Scientist: The target is Phi PVL-like protein, and the site is a mostly helical surface with both hydrophobic and charged side chains. The binder is an antibody Fv, numbered sequentially along each chain.

The target sequence is MDEIVKHHLLKVNKLSQEVLEQVISESQTYGDAKENLNELKILAKSHFKTEHLTTIYDQALLDLEEKINATLIKK

The starting design is VH: QVQLQESGAGLVKPSETLSLTCGVAGGPVFLGVKSWIRQPPGKGLEWIGEIFIADITIYNPSLKSRVTISVDTSKSQFSLKLSSVTAADTAVYYCARGGTKGEAAGALLYWGQGTLVTVSS VL: DIQMTQSPSILSASVGDRVTITCRASQSISNFFAWYQQKPGKAPTLVIYDATNLLSGVPSRFSGTESGTEFTLTISSLQPDDFATYYCQQSFFPPRTFGQGTKLEIK

Predicted structure:
């Protein structure tokens, strides 16, 4: 039971990462990537009619913030 | 001002693969739900399938084993392949994209002009 | 699959008439429903989304209603440009099925 839950969570996390990677690759700035992820979240909720799928995009948004926050300030 | 345009061969032989491409202008291809719809001459509309970010695809069960929908973001295009065609697959094929930014997101807001594909010997 | 049944199949009417086209879903679909207009040789165009929301740029004489599994498209005063075929579609669950169409003809 615990191993089945862990396996499903790994698949969900993999999909979230694929979404983030594609959005970053298609965006000009991290700000643009954040706007696009929020748009995709709204579209997924509206089109698939469920709050459960928004978890994919919420995780991608959290991971984006981590990437931004880990970026060194340059002079 | 998103604009969609279908392209591909208008005549396909039985048992071969129908292949169409939809060009997307005026907006990024990766946003929005991308769909293919067909309409046999003189008949109604049939939803073929859709594709969303990260190649998330859903196909009409009646066509599922024969349908592939894909996206090429570098070309701003998405595509339909329908294998093993018969005369029953003769139809006008439309590409469409859902609305974005909360406007008509659950509906097909943008449509290509449609392209007739005839399956004939 | 969710079936969408339109009635009538053909509707004859005159300019100025009030007309109503009905679409019934075979199960509850909430408001995940749209109306499309199609003229001969042209692609469909969106009229109503989310069952009752008029798309920006569509004339205000068009309106949509929802009651349970029954959805209506009403044109309050028919104009020459409104003669077309109308399709409903559910987007609640795949396949995103269309109704069979209602042809609105000049009387």
């Amino acid at each position: 039971m615990d191993e089945i839950v862990k396996h499903h969570l790994l698949k969900v996390n993999k999909l979230s990462q694929e979404v983030l990677e594609q959005v970053i690759s298609e965006s000009q700035t991290y700000g643009d990537a954040k706007e696009n992820l929020n748009e995709l979240k709204i579209l997924a909720k509206s089109h698939f009619k469920t709050e459960h799928l928004t978890t994919i995009y919420d995780q991608a948004l959290l991971d984006l913030e981590e990437k931004i926050n880990a970026t060194l300030i340059k002079k | 001002q998103v604009q969609l345009q279908e392209s591909g061969a208008g005549l396909v032989k039985p048992s071969e693969t129908l292949s169409l491409t939809c060009g997307v202008a005026g907006g990024p291809v990766f946003l929005g739900v991308k769909s293919w719809i067909r309409q046999p001459p003189g008949k109604g509309l049939e939803w073929i399938g859709e594709i969303f970010i990260a190649d998330i695809t859903i196909y009409n069960p009646s066509l599922k084993s024969r349908v592939t929908i894909s996206v090429d973001t570098s070309k701003s295009q998405f595509s339909l392949k329908l294998s093993s065609v018969t005369a029953a697959d003769t139809a006008v094929y439309y590409c469409a994209r859902g609305g974005t930014k909360g406007e008509a997101a659950g509906a097909l807001l943008y449509w290509g002009q449609g392209t007739l594909v005839t399956v004939s010997s | 699959d969710i079936q969408m049944t339109q009635s009538p199949s053909i509707l004859s009417a005159s300019v100025g008439d009030r007309v109503t086209i009905t679409c019934r879903a075979s199960q509850s679909i909430s408001n995940f429903f749209a109306w499309y207009q199609q003229k001969p040789g042209k692609a469909p165009t969106l009229v109503i989304y989310d069952a009752t929301n008029l798309l920006s740029g569509v004339p205000s004489r068009f309106s949509g209603t929802e009651s349970g599994t029954e959805f209506t498209l009403t044109i309050s005063s028919l104009q020459p440009d409104d003669f077309a075929t109308y399709y409903c579609q559910q987007s609640f669950f795949p396949p995103r099925t269309f109704g069979q169409g209602t042809k609105l003809e000049i009387k």

Colleague: Every structure and outcome here is computed, so the rankings reflect predicted interfaces and not measured binding.

Scientist: What does heavy-chain p.Glu50Tyr + p.Gly99His do? Glu50 hydrogen-bonds to target His47 and rests against it, while Gly99 has no steady contact.

Colleague: The mutant is inferior by the score, so the start remains the current lead. The model cannot place it reliably on the target, leaving no contacts to explain the result.

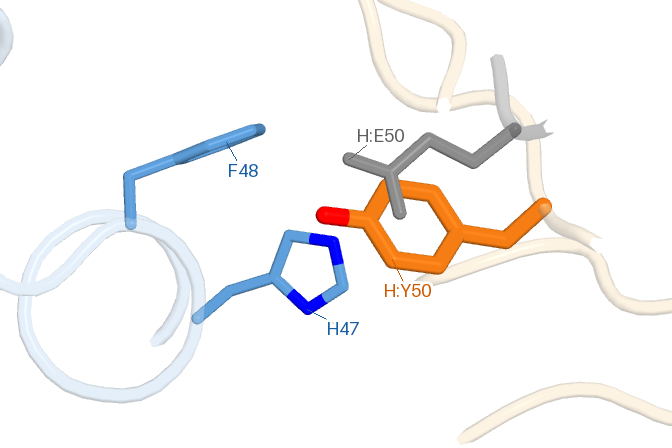
Heavy-chain p.Glu50Tyr beside target His47 and Phe48, with the old side chain gray, the new one orange and target residues blue. The close-ups each come from a single predicted structure, whose polar contacts are dashed; the text counts only contacts that most of the models share.

Scientist: And heavy-chain p.Ala54Leu + p.Ala105Leu? Ala54 in CDR-H2 makes a backbone hydrogen bond to target Gln22, and Ala105 in CDR-H3 grazes target Leu43.

Colleague: Predicted binding is greatly improved, and this becomes the current lead. Leu54 trades that bond for packing against target Leu15 and Val19, while Leu105 lies against target Glu39 and Leu43. Elsewhere, backbone hydrogen bonds appear and some packing is lost. The leucines probably cover nonpolar surface that alanine cannot reach, though neither earns separate credit.

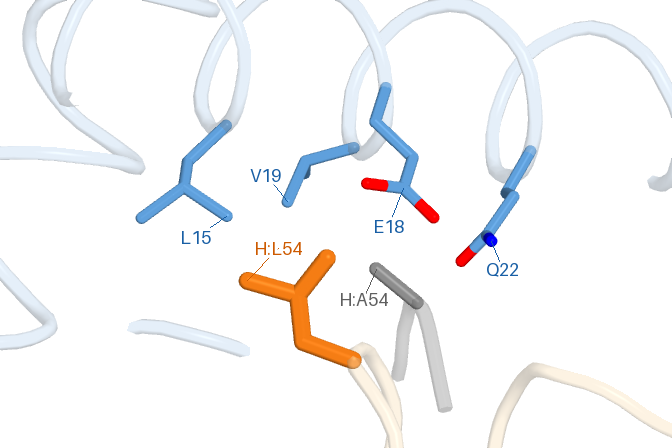
Heavy-chain p.Ala54Leu with target Leu15, Glu18, Val19 and Gln22.

Scientist: How about heavy-chain p.Ile53Ser + p.Gly106Asn? Ile53 contacts target Gln22, Leu40 and Tyr57, and Gly106 only brushes target Leu43 and His47.

Colleague: This pair is superior by the score and is carried forward. Ser53 hydrogen-bonds to target Tyr57, and Asn106 to target His47. In CDR-H1, heavy-chain Phe30 gains packing with target Val19 and Val23, and heavy-chain Leu31 with target Leu40. The polar bonds may help, and the smaller serine may let that neighboring loop settle closer.

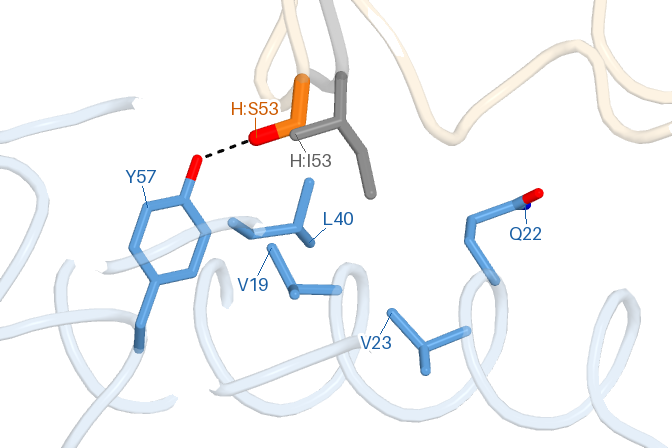
Heavy-chain p.Ile53Ser among target Val19, Gln22, Val23, Leu40 and Tyr57.

Scientist: What about heavy-chain p.Glu50Gln? In the current lead, this CDR-H2 glutamate hydrogen-bonds to target His47 and touches target Phe48.

Colleague: It is expected to be a much weaker binder. Gln50 still bonds to target His47, but heavy-chain positions 50 and 33 lose target Phe48, and heavy-chain Leu105 loses target Leu43. Glutamine is nearly glutamate's shape but neutral, so I infer that negative charge matters beside the histidine.

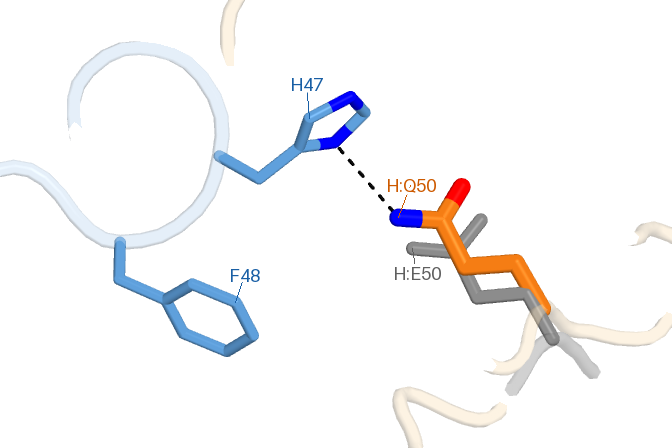
Heavy-chain p.Glu50Gln beside target His47 and Phe48.

Scientist: And heavy-chain p.Glu50Thr, starting from those same contacts?

Colleague: Predicted binding is sharply reduced. Thr50 has no steady partner, and heavy-chain Phe52 gains target His47 while losing target Leu40 and Leu43. Threonine lacks the charge and is probably too short as well.

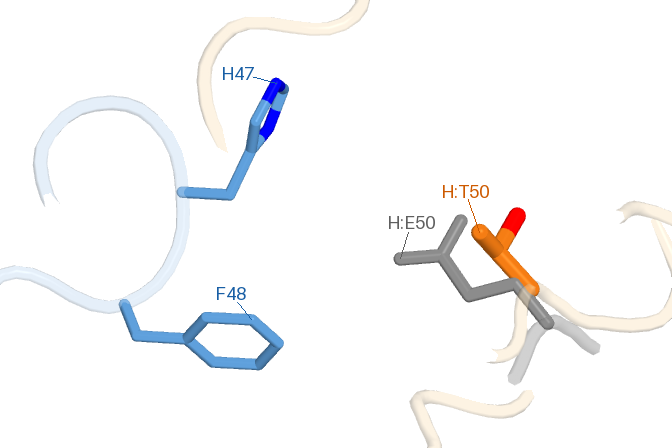
Heavy-chain p.Glu50Thr beside target His47 and Phe48.

Scientist: What happens with heavy-chain p.Val33Ile + p.Glu50His? Val33 sits against target Leu43 and Phe48, and Glu50 engages target His47 and Phe48.

Colleague: By the model, that mutant is far less likely to bind. His50 bonds to and lies against target His47, but both new residues lose target Phe48, and heavy-chain Asn106 loses its hydrogen bond. This fits a need for the acidic group, although isoleucine may contribute.

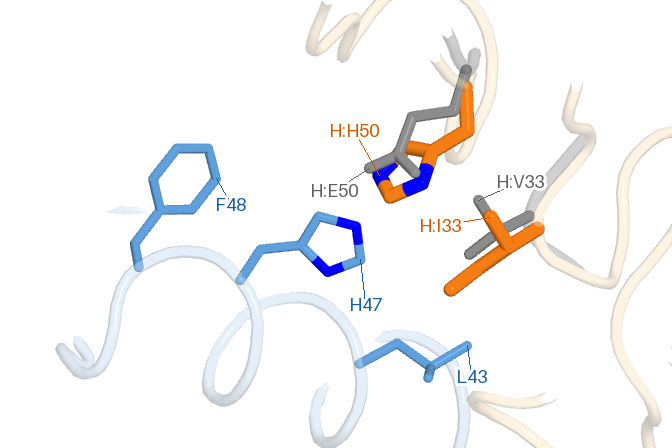
Heavy-chain p.Val33Ile + p.Glu50His with target Leu43, His47 and Phe48.

Scientist: How does heavy-chain p.Ile58Asn fare? That CDR-H2 isoleucine leans on target Phe48.

Colleague: It is expected to help, and it joins the current lead. Asn58 hardly reaches target Phe48, so the contacts do not explain the gain. Perhaps a polar side chain suits the edge of this patch better than a hydrophobic one.

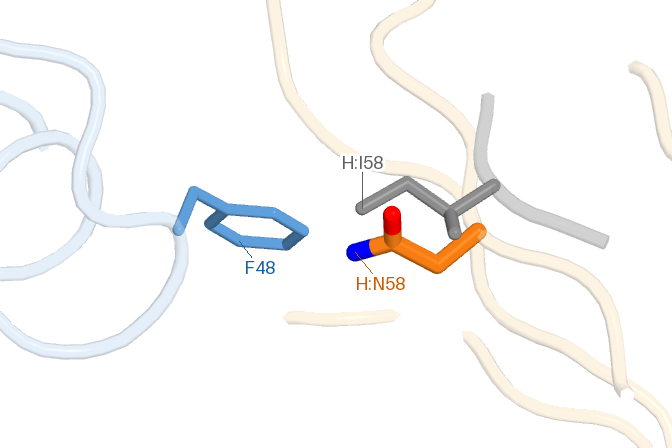
Heavy-chain p.Ile58Asn beside target Phe48.

Scientist: And light-chain p.Phe92Tyr? Phe92, in CDR-L3, meets target Lys49 through packing and a backbone hydrogen bond.

Colleague: Predicted binding is essentially unchanged, so the current lead stays. Tyr92 keeps both interactions, and its hydroxyl apparently adds little.

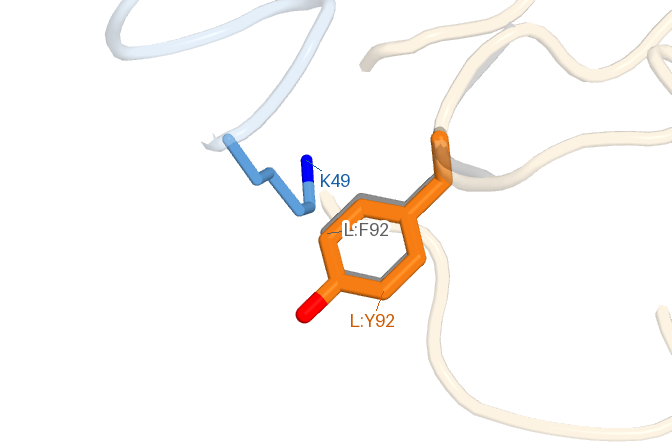
Light-chain p.Phe92Tyr beside target Lys49.

Scientist: What of heavy-chain p.Val29His + p.Ser53Tyr? The Val29 backbone bonds to target Glu26, while Ser53 touches and hydrogen-bonds to target Tyr57.

Colleague: The mutant is far inferior by the score. His29 adds a hydrogen bond and packing with target Glu26, but heavy-chain Phe30 and Leu31 lose their backbone bonds to it. Tyr53 exchanges target Tyr57 for target Val19, Gln22 and Leu40. Either larger side chain could be displacing CDR-H1, so new contacts may come at the cost of better ones.

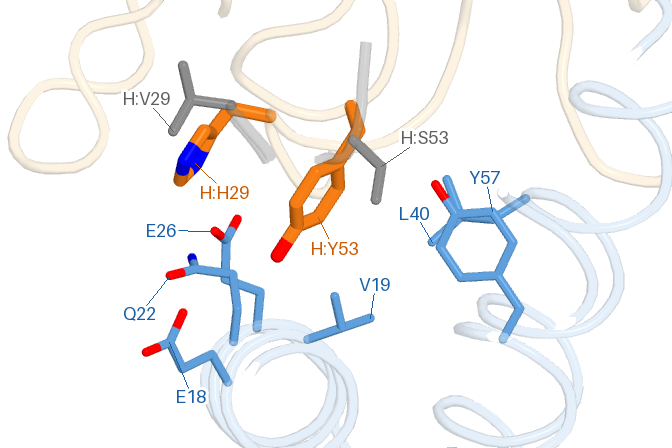
Heavy-chain p.Val29His + p.Ser53Tyr with target Val19, Gln22, Glu26, Leu40 and Tyr57.

Scientist: How about light-chain p.Phe32Tyr + p.Arg96Asn? Phe32 rests on target Ser46. Arg96 lies against target His47 and hydrogen-bonds to its backbone and side chain.

Colleague: They are about level with the current lead by the score, and are not kept. Tyr32 only skims target Ser46 and His47, and Asn96 scarcely reaches that histidine. The original contacts seem dispensable, perhaps because the heavy chain also holds it.

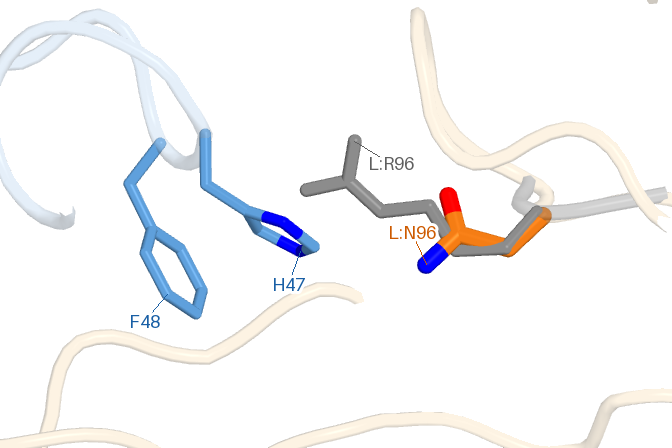
Light-chain p.Arg96Asn beside target His47 and Phe48.

Scientist: And light-chain p.Phe92Tyr + p.Arg96Ser, where the old residues engage target Lys49 and His47, respectively?

Colleague: The model finds it about as likely to bind, and the current lead stands. Tyr92 retains just the backbone bond to target Lys49, and Ser96 has no lasting contact. Again, the arginine appears to contribute little.

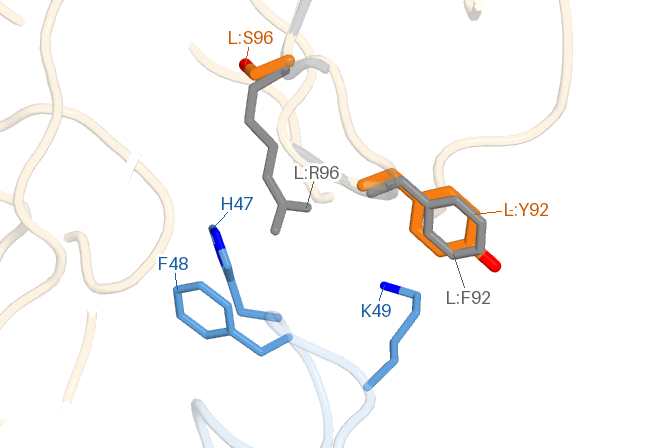
Light-chain p.Phe92Tyr + p.Arg96Ser with target His47, Phe48 and Lys49.

Scientist: What does heavy-chain p.Val29Ile do? Val29 bonds through its backbone to target Glu26.

Colleague: It is expected neither to help nor to hurt, so valine stays. The bond persists, and heavy-chain Phe30 picks up target Leu40. A backbone interaction plausibly tolerates such a similar side chain.

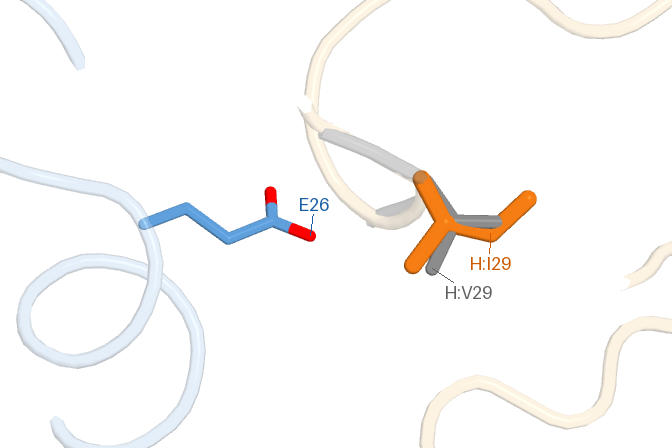
Heavy-chain p.Val29Ile beside target Glu26.

Scientist: What about heavy-chain p.Asn58Phe + light-chain p.Arg96Ser? Asn58 grazes target Phe48, and Arg96 hydrogen-bonds to target His47.

Colleague: Predicted binding is greatly reduced. Phe58 presses against target Phe48, heavy-chain Ile56 loses that same ring, and Ser96 has no steady partner. Since Ser96 is tolerated in another pairing, suspicion falls on Phe58, which may crowd a useful neighbor, though it is not assessed alone.

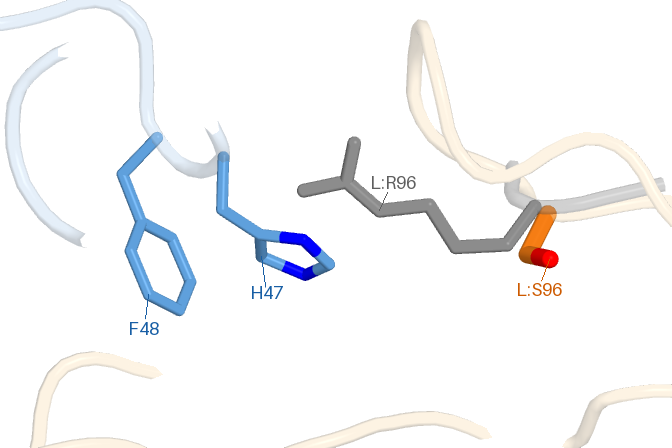
Light-chain p.Arg96Ser beside target His47 and Phe48.

Scientist: And light-chain p.Phe32Ser + p.Arg96Asn, replacing the partners of target Ser46 and His47?

Colleague: This is expected to be a comparable binder, leaving the current lead in place. Ser32 makes no stable contact, and Asn96 just brushes target His47. Even the aromatic ring at light-chain position 32 seems optional.

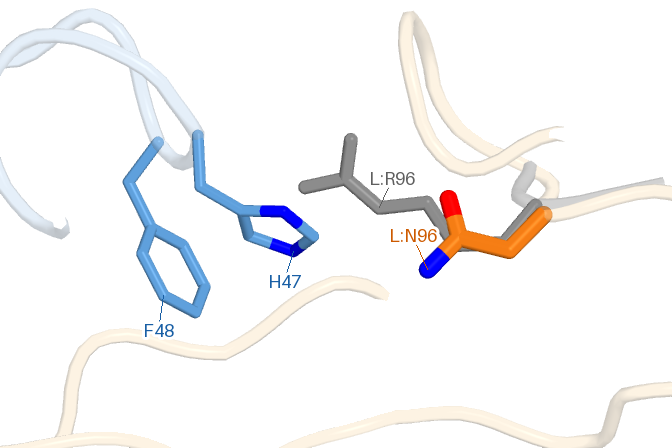
Light-chain p.Arg96Asn with target His47 and Phe48.

Scientist: How does heavy-chain p.Phe30Ser + p.Ile56Arg fare? Phe30 covers target Val19, Gln22 and Val23, with a backbone bond to target Glu26. Ile56 contacts target Phe48 and Leu53.

Colleague: It is much less likely to bind, by the model. No dependable bound arrangement emerges, so the new contacts are unknown. Removing a ring from one hydrophobic patch or putting charge into another could each be costly.

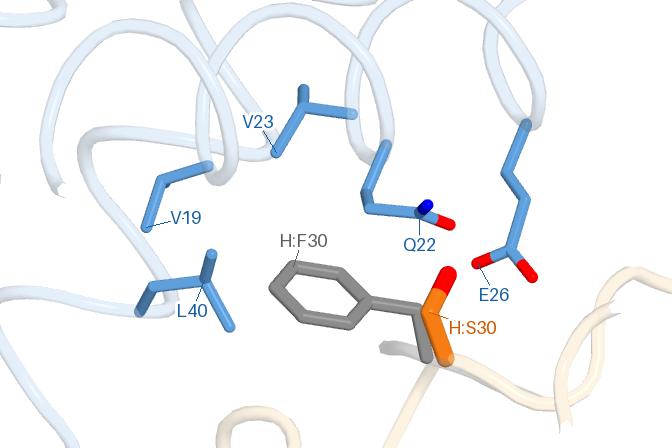
Heavy-chain p.Phe30Ser, laid onto the current lead's pose, with target Val19, Gln22, Val23, Glu26 and Leu40.

Scientist: What of heavy-chain p.Phe30Lys + p.Leu54Tyr? Phe30 has those same partners, and Leu54 sits among target Leu15, Val19, Ile56 and Tyr57.

Colleague: The pair is expected to hurt badly. Its placement is too uncertain to assign contacts. Lysine may suit the nonpolar surface poorly, and tyrosine may be too large where leucine fits, but their effects cannot be separated.

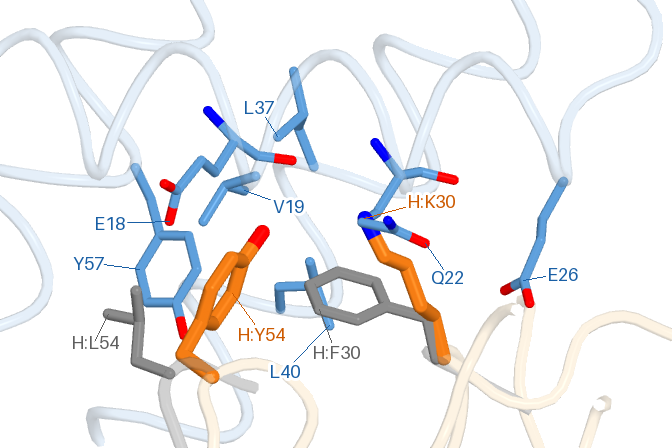
Heavy-chain p.Phe30Lys + p.Leu54Tyr, laid onto the current lead's pose, with target Val19, Gln22, Glu26, Leu40 and Tyr57.

Scientist: And heavy-chain p.Lys101Gln? Lys101, in CDR-H3, forms a salt bridge with target Asp32, a hydrogen bond to target Asn36 and a backbone bond to target Glu39.

Colleague: Predicted binding is about the same, so lysine stays. Gln101 keeps only the backbone bond. The lost interactions may gain little over contact with water.

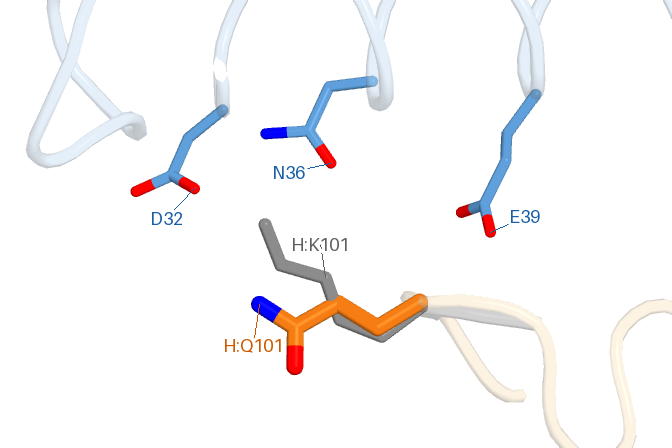
Heavy-chain p.Lys101Gln with target Asp32, Asn36 and Glu39.

Scientist: Which design ranks best overall?

Colleague: The one carrying heavy-chain p.Ile53Ser + p.Ala54Leu + p.Ile58Asn + p.Ala105Leu + p.Gly106Asn. It is far superior to the start by the score, and its interface is confidently predicted.

Its sequence is VH: QVQLQESGAGLVKPSETLSLTCGVAGGPVFLGVKSWIRQPPGKGLEWIGEIFSLDITNYNPSLKSRVTISVDTSKSQFSLKLSSVTAADTAVYYCARGGTKGEALNALLYWGQGTLVTVSS VL: DIQMTQSPSILSASVGDRVTITCRASQSISNFFAWYQQKPGKAPTLVIYDATNLLSGVPSRFSGTESGTEFTLTISSLQPDDFATYYCQQSFFPPRTFGQGTKLEIK

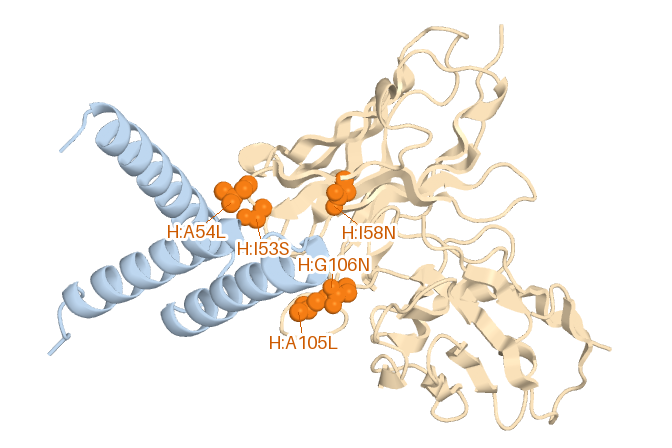
The whole final complex, with the target pale blue, the binder pale orange and side chains that differ from the start as orange spheres.

Scientist: So what does this target want from a binder?

Colleague: The predictions favor well-fitted hydrophobic side chains against its helices: heavy-chain Phe30 and Leu54 around target Val19, heavy-chain Phe52 and Ile56 on target Phe48, and heavy-chain Leu105 on target Leu43. They also favor acidic heavy-chain Glu50 and polar Asn106 facing target His47, a small heavy-chain Ser53 bonding to target Tyr57, a polar heavy-chain Asn58, and CDR-H1 backbone bonds to target Glu26. The evidence is cleanest for heavy-chain positions 50 and 58, while the rest comes from paired substitutions or modelled contacts.

Light-chain positions 32, 92 and 96 and heavy-chain position 101 appear tolerant. On the heavy chain, the predictions favor avoiding any replacement of Glu50 with a neutral residue and, less certainly, bulky aromatics at 53, 54 or 58 and polar or charged side chains at 30 and 56.